Client: A leucine on one of the target's helices sits in the middle of the site. The target is a bacterial PIN domain-containing protein: MLLLDTCTLLWLVLDQDKLSARAKEAIQKNRASLFVSGISGFEVALLVKKGQLQLPISPNLWMQNCLRLHGLGEIPISIEVASQSVFLKEIHKDPADRFIIATAIANKLSILTPDKKIAEYSHVKVIW

The starting binder is a nanobody, numbered sequentially rather than by an antibody scheme: EVQLVESGGGLVQAGGSLRLSCVASGIDVGKRYQAWYRQPPGNERDWVATIHQDRTLYADSVKGRFTVSRDNAKNTLYLQMNSLEPEDTATYYCWDTKNQIWGQGTLVTVSS

Here is the predicted structure of the unmutated complex.
Amino acid sequence: MLLLDTCTLLWLVLDQDKLSARAKEAIQKNRASLFVSGISGFEVALLVKKGQLQLPISPNLWMQNCLRLHGLGEIPISIEVASQSVFLKEIHKDPADRFIIATAIANKLSILTPDKKIAEYSHVKVIW
Amino acid sequence: EVQLVESGGGLVQAGGSLRLSCVASGIDVGKRYQAWYRQPPGNERDWVATIHQDRTLYADSVKGRFTVSRDNAKNTLYLQMNSLEPEDTATYYCWDTKNQIWGQGTLVTVSS
């Protein structure tokens, strides 16, 4: 069961050449068990607000279509995940990435991410 | 320079068919994430259909009537529109997700 970080989700949709061979293989082997965190909706909307991503429709609708197109499940941000993210070791300081890490721990998911700082967390398996 | 040019729009009676084309230059349409959107007169832009690699997805309002496809040899994205209804009247745009660009649009008018 795999949790994609926001970067990996965007590359899956925008530019699959940026996915590693191992990431592509893991996606294919786990097609029925791919997930994204609700926090990725926040991150995509923020990129649009900052002008770093242009989308043809609202970020919400675009994200929902991406999930449907690729058969991805959404994991909502729970109080458990949000509160536990605050107590993670200070390896990664970005709140959105901390939500993704906490989501993976709480749901026993491997994270599909190129981010080497996420791989430093001992309770998290990272694939890339 | 990356450009998308839509064509194939026009006036058609309800129940009729049209095929829209979106010719790309400066990129290969290949297996890219590409989509059709439409903007009805005086309304916001709506999603119509998406193609990425060998996957397609359709808005509920067009499912079963519209088919998105592409021809890599002609570097062209298509939208086959069958059983057209007056509610399909709109300017249709193609979109390339990687380059985040639009075409100029092609007008489809469906008369009663």
């Amino acid at each position: 069961m795999l949790l994609l970080d926001t970067c990996t989700l965007l590359w899956l949709v925008l530019d699959q050449d940026k996915l590693s061979a191992r990431a592509k293989e893991a996606i294919q082997k786990n097609r029925a068990s791919l997930f994204v965190s609700g926090i990725s909706g926040f991150e995509v909307a923020l990129l649009v607000k900052k002008g770093q991503l242009q989308l043809p429709i609202s970020p919400n609708l675009w994200m929902q279509n991406c999930l449907r197109l690729h058969g991805l499940g959404e994991i909502p941000i729970s109080i458990e995940v949000a509160s536990q993210s605050v107590f993670l070791k200070e390896i990664h300081k970005d709140p959105a990435d901390r939500f993704i890490i906490a989501t993976a721990i709480a749901n026993k998911l491997s994270i599909l991410t190129p981010d080497k700082k996420i791989a430093e967390y001992s309770h998290v398996k990272v694939i890339w | 320079e990356v450009q998308l040019v839509e064509s194939g729009g026009g006036l058609v009676q309800a129940g009729g068919s049209l095929r829209l084309s979106c010719v790309a230059s400066g990129i290969d349409v290949g297996k890219r994430y590409q989509a059709w959107y439409r903007q009805p007169p005086g309304n916001e832009r709506d999603w119509v259909a998406t193609i990425h690699q060998d996957r397609t997805l359709y808005a509920d309002s067009v499912k079963g009537r519209f088919t998105v496809s592409r021809d890599n040899a002609k570097n062209t994205l298509y939208l086959q529109m069958n059983s057209l209804e007056p509610e399909d009247t709109a300017t249709y745009y193609c979109w390339d997700t990687k380059n985040q660009i639009w075409g100029q649009g092609t007008l489809v008018t469906v008369s009663s």

Consultant: That leucine is L69. The nanobody's CDR2 lies against it, while CDR3 and the framework reach the target's L14, D15 and P56. All structures here are predicted, and each binding outcome is computed from them rather than measured.

Client: Does the first trial, T56I/K98H, gain or lose affinity?

Consultant: It loses predicted affinity. In CDR3, K98 forms a salt bridge with the target's D15; histidine trades that for a hydrogen bond to the L14 backbone. Binder position 56 only grazes L69 either way, so the lost charge pair is the likelier cause.

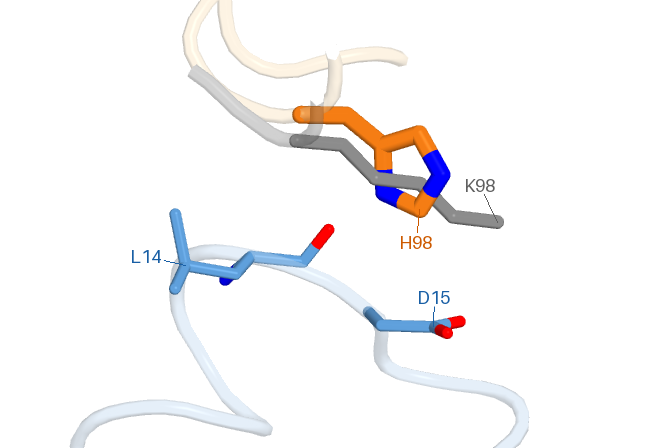
K98H beside the target's L14 and D15, with the old side chain gray, the new one orange and target residues blue. Only one of the repeated predictions is pictured each time, with dashes for its possible hydrogen bonds; the discussion ignores those that don't recur across predictions.

Client: How would you characterise R55H/L57Y?

Consultant: Very unfavourable for predicted binding. In the parent, both CDR2 residues rest on the target's L69, and L57 also touches N65 and R68. The variant has no reliable placement, so contacts cannot explain the loss.

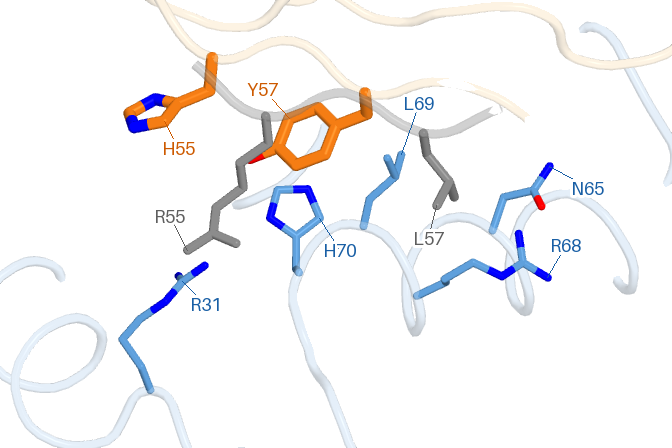
R55H/L57Y with the target's R31, N65, R68, L69 and H70.

Client: Is binding lower or higher after Y33F/L57F?

Consultant: Much lower, as modelled. The parent's Y33, in CDR1, lies against the target's V13, C66 and L69. Again the docking is uncertain. Both this variant and the previous one put a ring at binder position 57, which may be too bulky there.

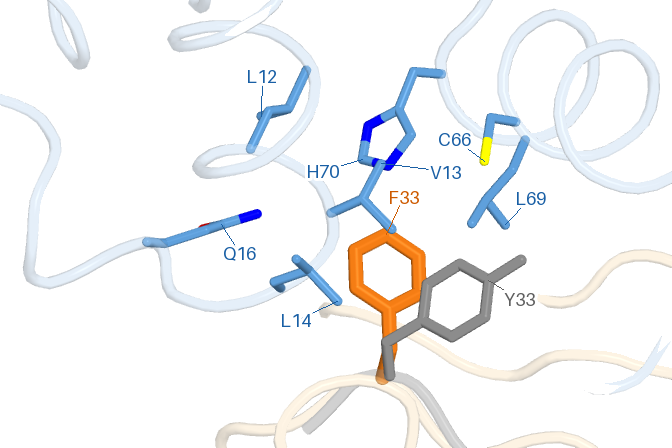
Y33F among the target's V13, C66, L69 and their neighbours.

Client: What does Y33Q/L57I do?

Consultant: It enhances predicted binding and becomes the parent. Q33 keeps only the contact with the target's L69, while I57 retains all of leucine's partners. The binder's Y58 gains a backbone hydrogen bond to R68, though T50 and T97 loosen their contacts. CDR2 may sit better against the helix, but neither mutation can be credited alone.

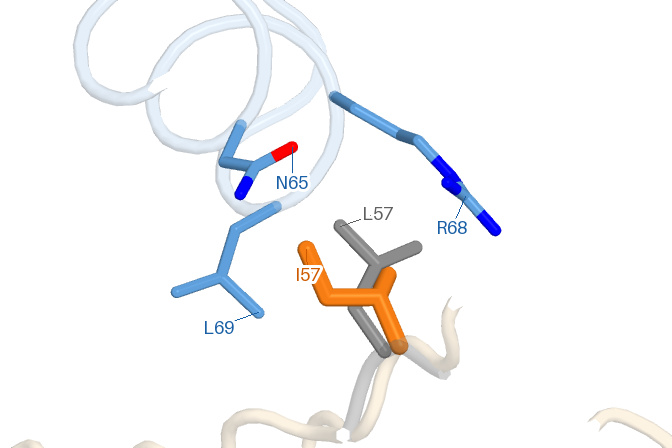
L57I against the target's N65, R68 and L69.

Client: Does H52A/I57L gain or lose affinity?

Consultant: It is predicted to lose affinity. In CDR2, H52 touches the target's V13 and L69 and hydrogen-bonds to H70; alanine reaches only L69. Leucine at 57 misses N65, and the binder's Q53 and Y58 lose their hydrogen bonds. Either mutation could contribute.

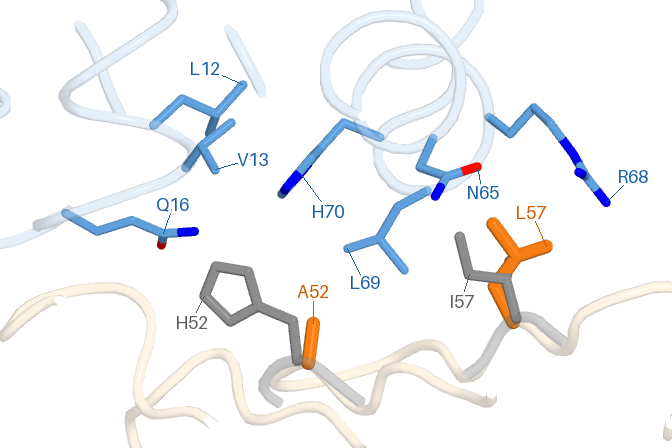
H52A/I57L near the target's V13, N65, R68, L69 and H70.

Client: What is the effect of Y58K/W95Y?

Consultant: Strongly unfavourable: computed binding suffers. K58 keeps the bond to the target's R68, which uses only the binder's backbone. In CDR3, W95 covers the target's L55 and P56, but the smaller tyrosine reaches only P56. The binder's H52 also loses V13 and H70, suggesting a wider shift.

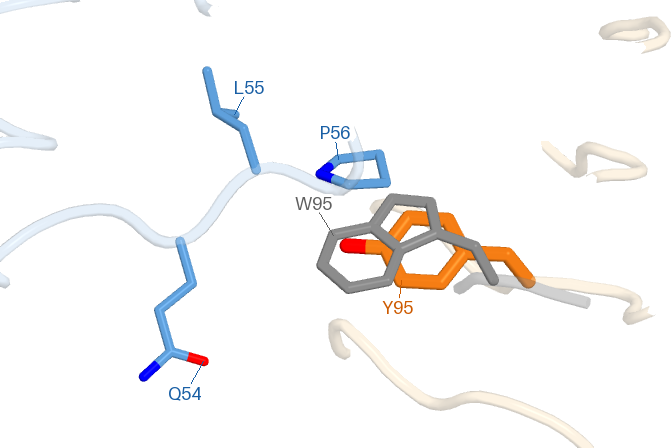
W95Y beside the target's Q54, L55 and P56.

Client: Is binding lower or higher with T97I/K98L?

Consultant: Lower, by prediction. Where threonine made only glancing contact, I97 nestles against the target's L14, L53, L55 and W62. But L98 has no lasting partner, and the added hydrophobic packing apparently cannot make up for the salt bridge to D15.

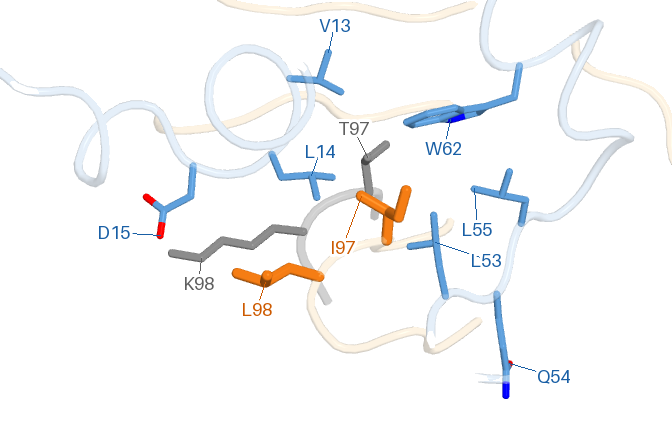
T97I/K98L with the target's L14, D15, L53, L55 and W62.

Client: What does T50V/T97S do?

Consultant: It leaves expected binding about the same, so the parent stays. V50, in CDR2, merely brushes the target's N65 and L69. S97 now touches L14 while K98 lets go of it, and the framework's R45 picks up the target's P56. These small exchanges seem to cancel.

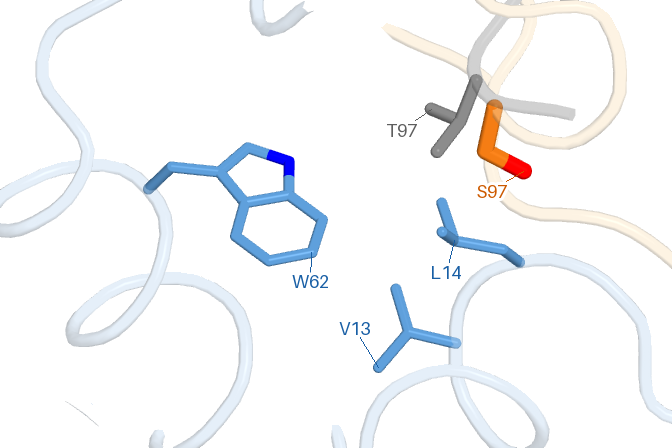
T97S near the target's V13, L14 and W62.

Client: Does I57Y/Y58R gain or lose affinity?

Consultant: It loses a great deal of predicted affinity. The parent's I57 and Y58 hold the target's helix around R68, whereas the variant cannot be placed with confidence. That fits a dislike of rings at 57, without clearing the arginine.

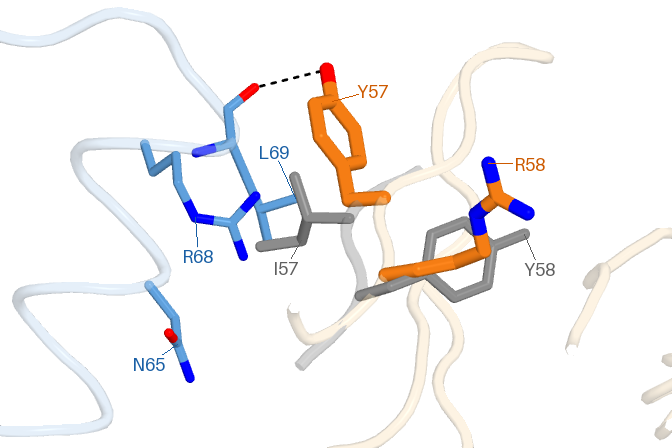
I57Y/Y58R by the target's N65, R68 and L69.

Client: How would you characterise R32N/T56I?

Consultant: Very favourable: modelled binding improves greatly, and this becomes the parent. Binder position 32, in CDR1, has no stable contact before or after, and I56 still only skims the target's L69. The novelty is a salt bridge from the binder's K31 to D17. Removing the neighbouring arginine may let that lysine settle, but the two mutations are not separated.

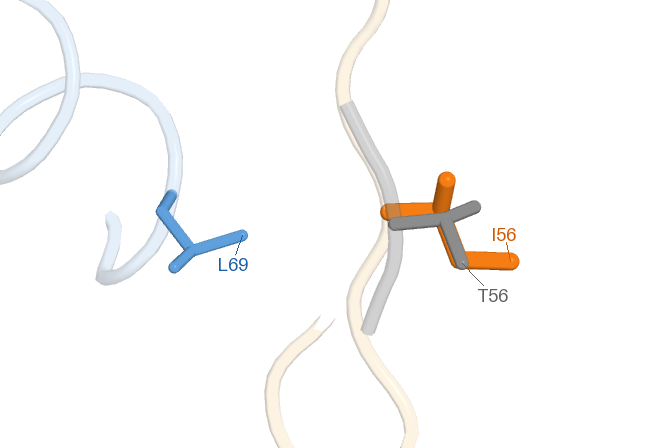
T56I beside the target's L69.

Client: Is binding lower or higher after R55E/K98R?

Consultant: Far lower, in the prediction. R98 preserves the salt bridge to the target's D15. The binder's R55 lies near the target's R31, so glutamate might seem a better match. Yet it gives up arginine's hydrogen bond to the L69 backbone and its packing on H70, which probably matter more than the repulsion.

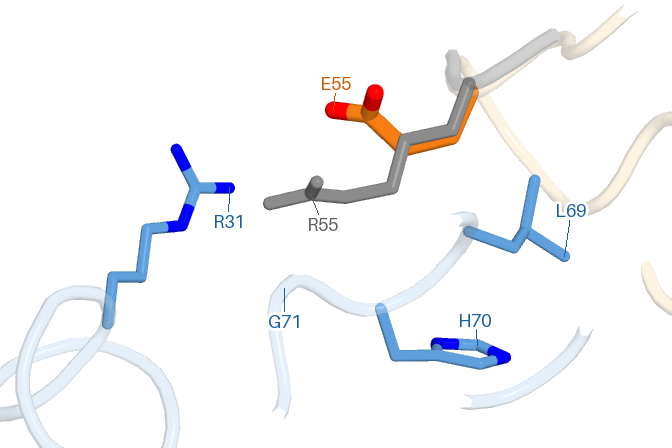
R55E with the target's R31, L69, H70 and G71.

Client: What does I56P/Y58F do?

Consultant: It severely impairs predicted binding. P56 no longer reaches the target's L69, and F58 loses the backbone bond to R68. The binder's K31 parts from D17, and H52 from V13 and H70. Proline may distort the CDR2 strand.

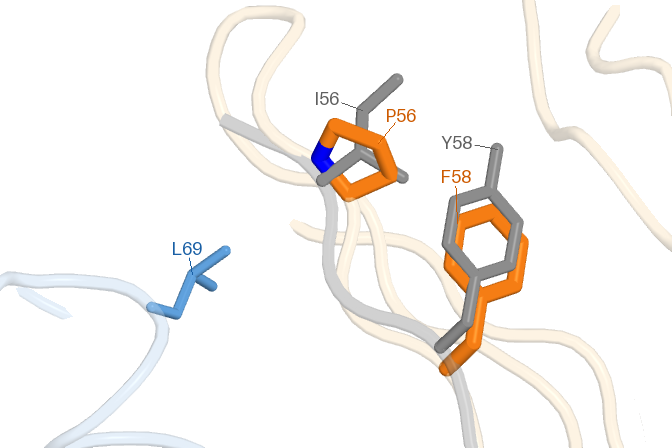
I56P/Y58F near the target's L69.

Client: Does K31G/D54Y gain or lose affinity?

Consultant: Computed affinity drops sharply. Glycine cannot make the salt bridge to the target's D17. In CDR2, D54 lightly touches the target's R31, while tyrosine finds no partner. The binder's H52 again loses V13 and H70, so the damage may extend beyond the charge pair.

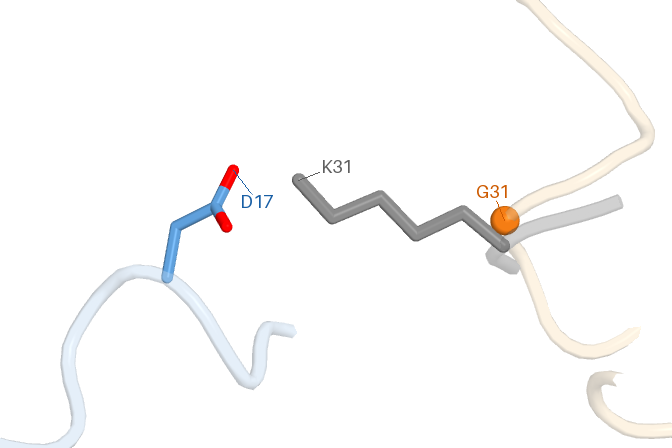
K31G opposite the target's D17.

Client: What is the effect of D54Y/R55W?

Consultant: Highly unfavourable for expected binding. Two large rings replace charged CDR2 residues, including the arginine that grips the target's L69 and H70. With no trustworthy pose, the cause remains open.

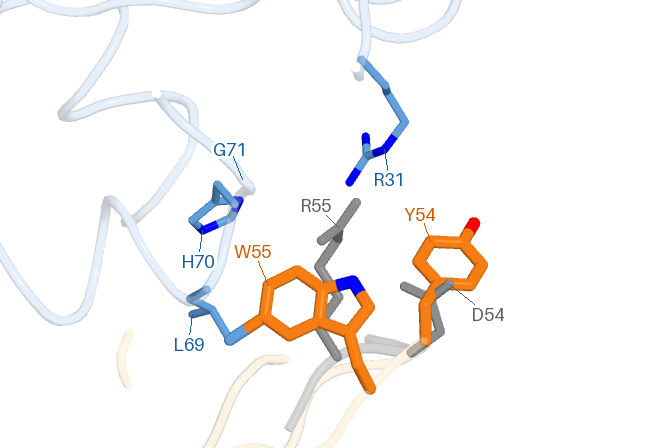
D54Y/R55W near the target's R31, L69, H70 and G71.

Client: Is binding lower or higher with I56F/I57F?

Consultant: Much lower, as predicted. F56 makes no persistent contact, and F57 keeps the target's L69 but loses N65 and R68. The binder's Q33 and H52 lose contacts too, as though the rings prop it away from the helix.

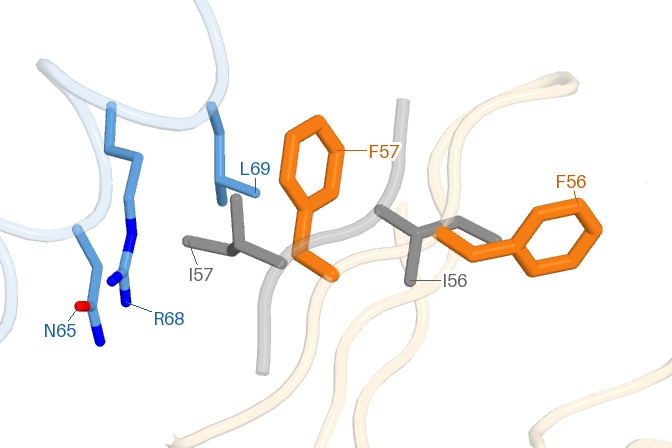
I56F/I57F against the target's N65, R68 and L69.

Client: What does I57S/W95I do?

Consultant: It greatly impairs modelled binding, and the nanobody docks differently. S57 leaves its helix partners and hydrogen-bonds to the target's K24, while I95 abandons L55 and P56 and just grazes L69. Shrinking two hydrophobic anchors together probably unseats the binder.

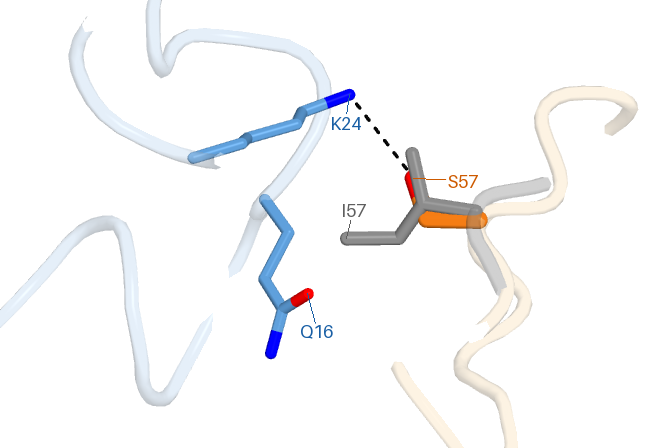
I57S with the target's Q16 and K24, the old binder laid onto the new pose.

Client: Which design comes out best?

Consultant: The one carrying R32N/Y33Q/T56I/L57I, predicted to bind far better than the start, with a confidently modelled interface: EVQLVESGGGLVQAGGSLRLSCVASGIDVGKNQQAWYRQPPGNERDWVATIHQDRIIYADSVKGRFTVSRDNAKNTLYLQMNSLEPEDTATYYCWDTKNQIWGQGTLVTVSS

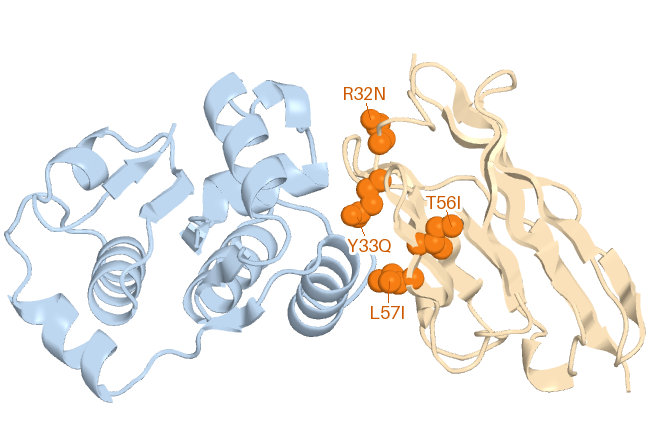
The final complex, with the target pale blue, the binder pale orange and side chains that differ from the start as orange spheres.

Client: So what does this target want from a binder?

Consultant: The predictions favor a close fit around its L69: isoleucine at binder position 57, histidine at 52 bonding to H70, arginine at 55 reaching the L69 backbone, and the backbone of 58 meeting R68. They favor positive side chains at binder positions 31 and 98, facing D17 and D15, and tryptophan at 95, joined by the framework's Y37 and W102, over the target's P56. Binder positions 50 and 97 tolerate small changes. Since the mutations come in pairs, individual blame is inferred, but the predictions argue against rings at binder positions 54 to 57, proline at 56, a smaller residue at 52 or 95, and giving up either salt bridge.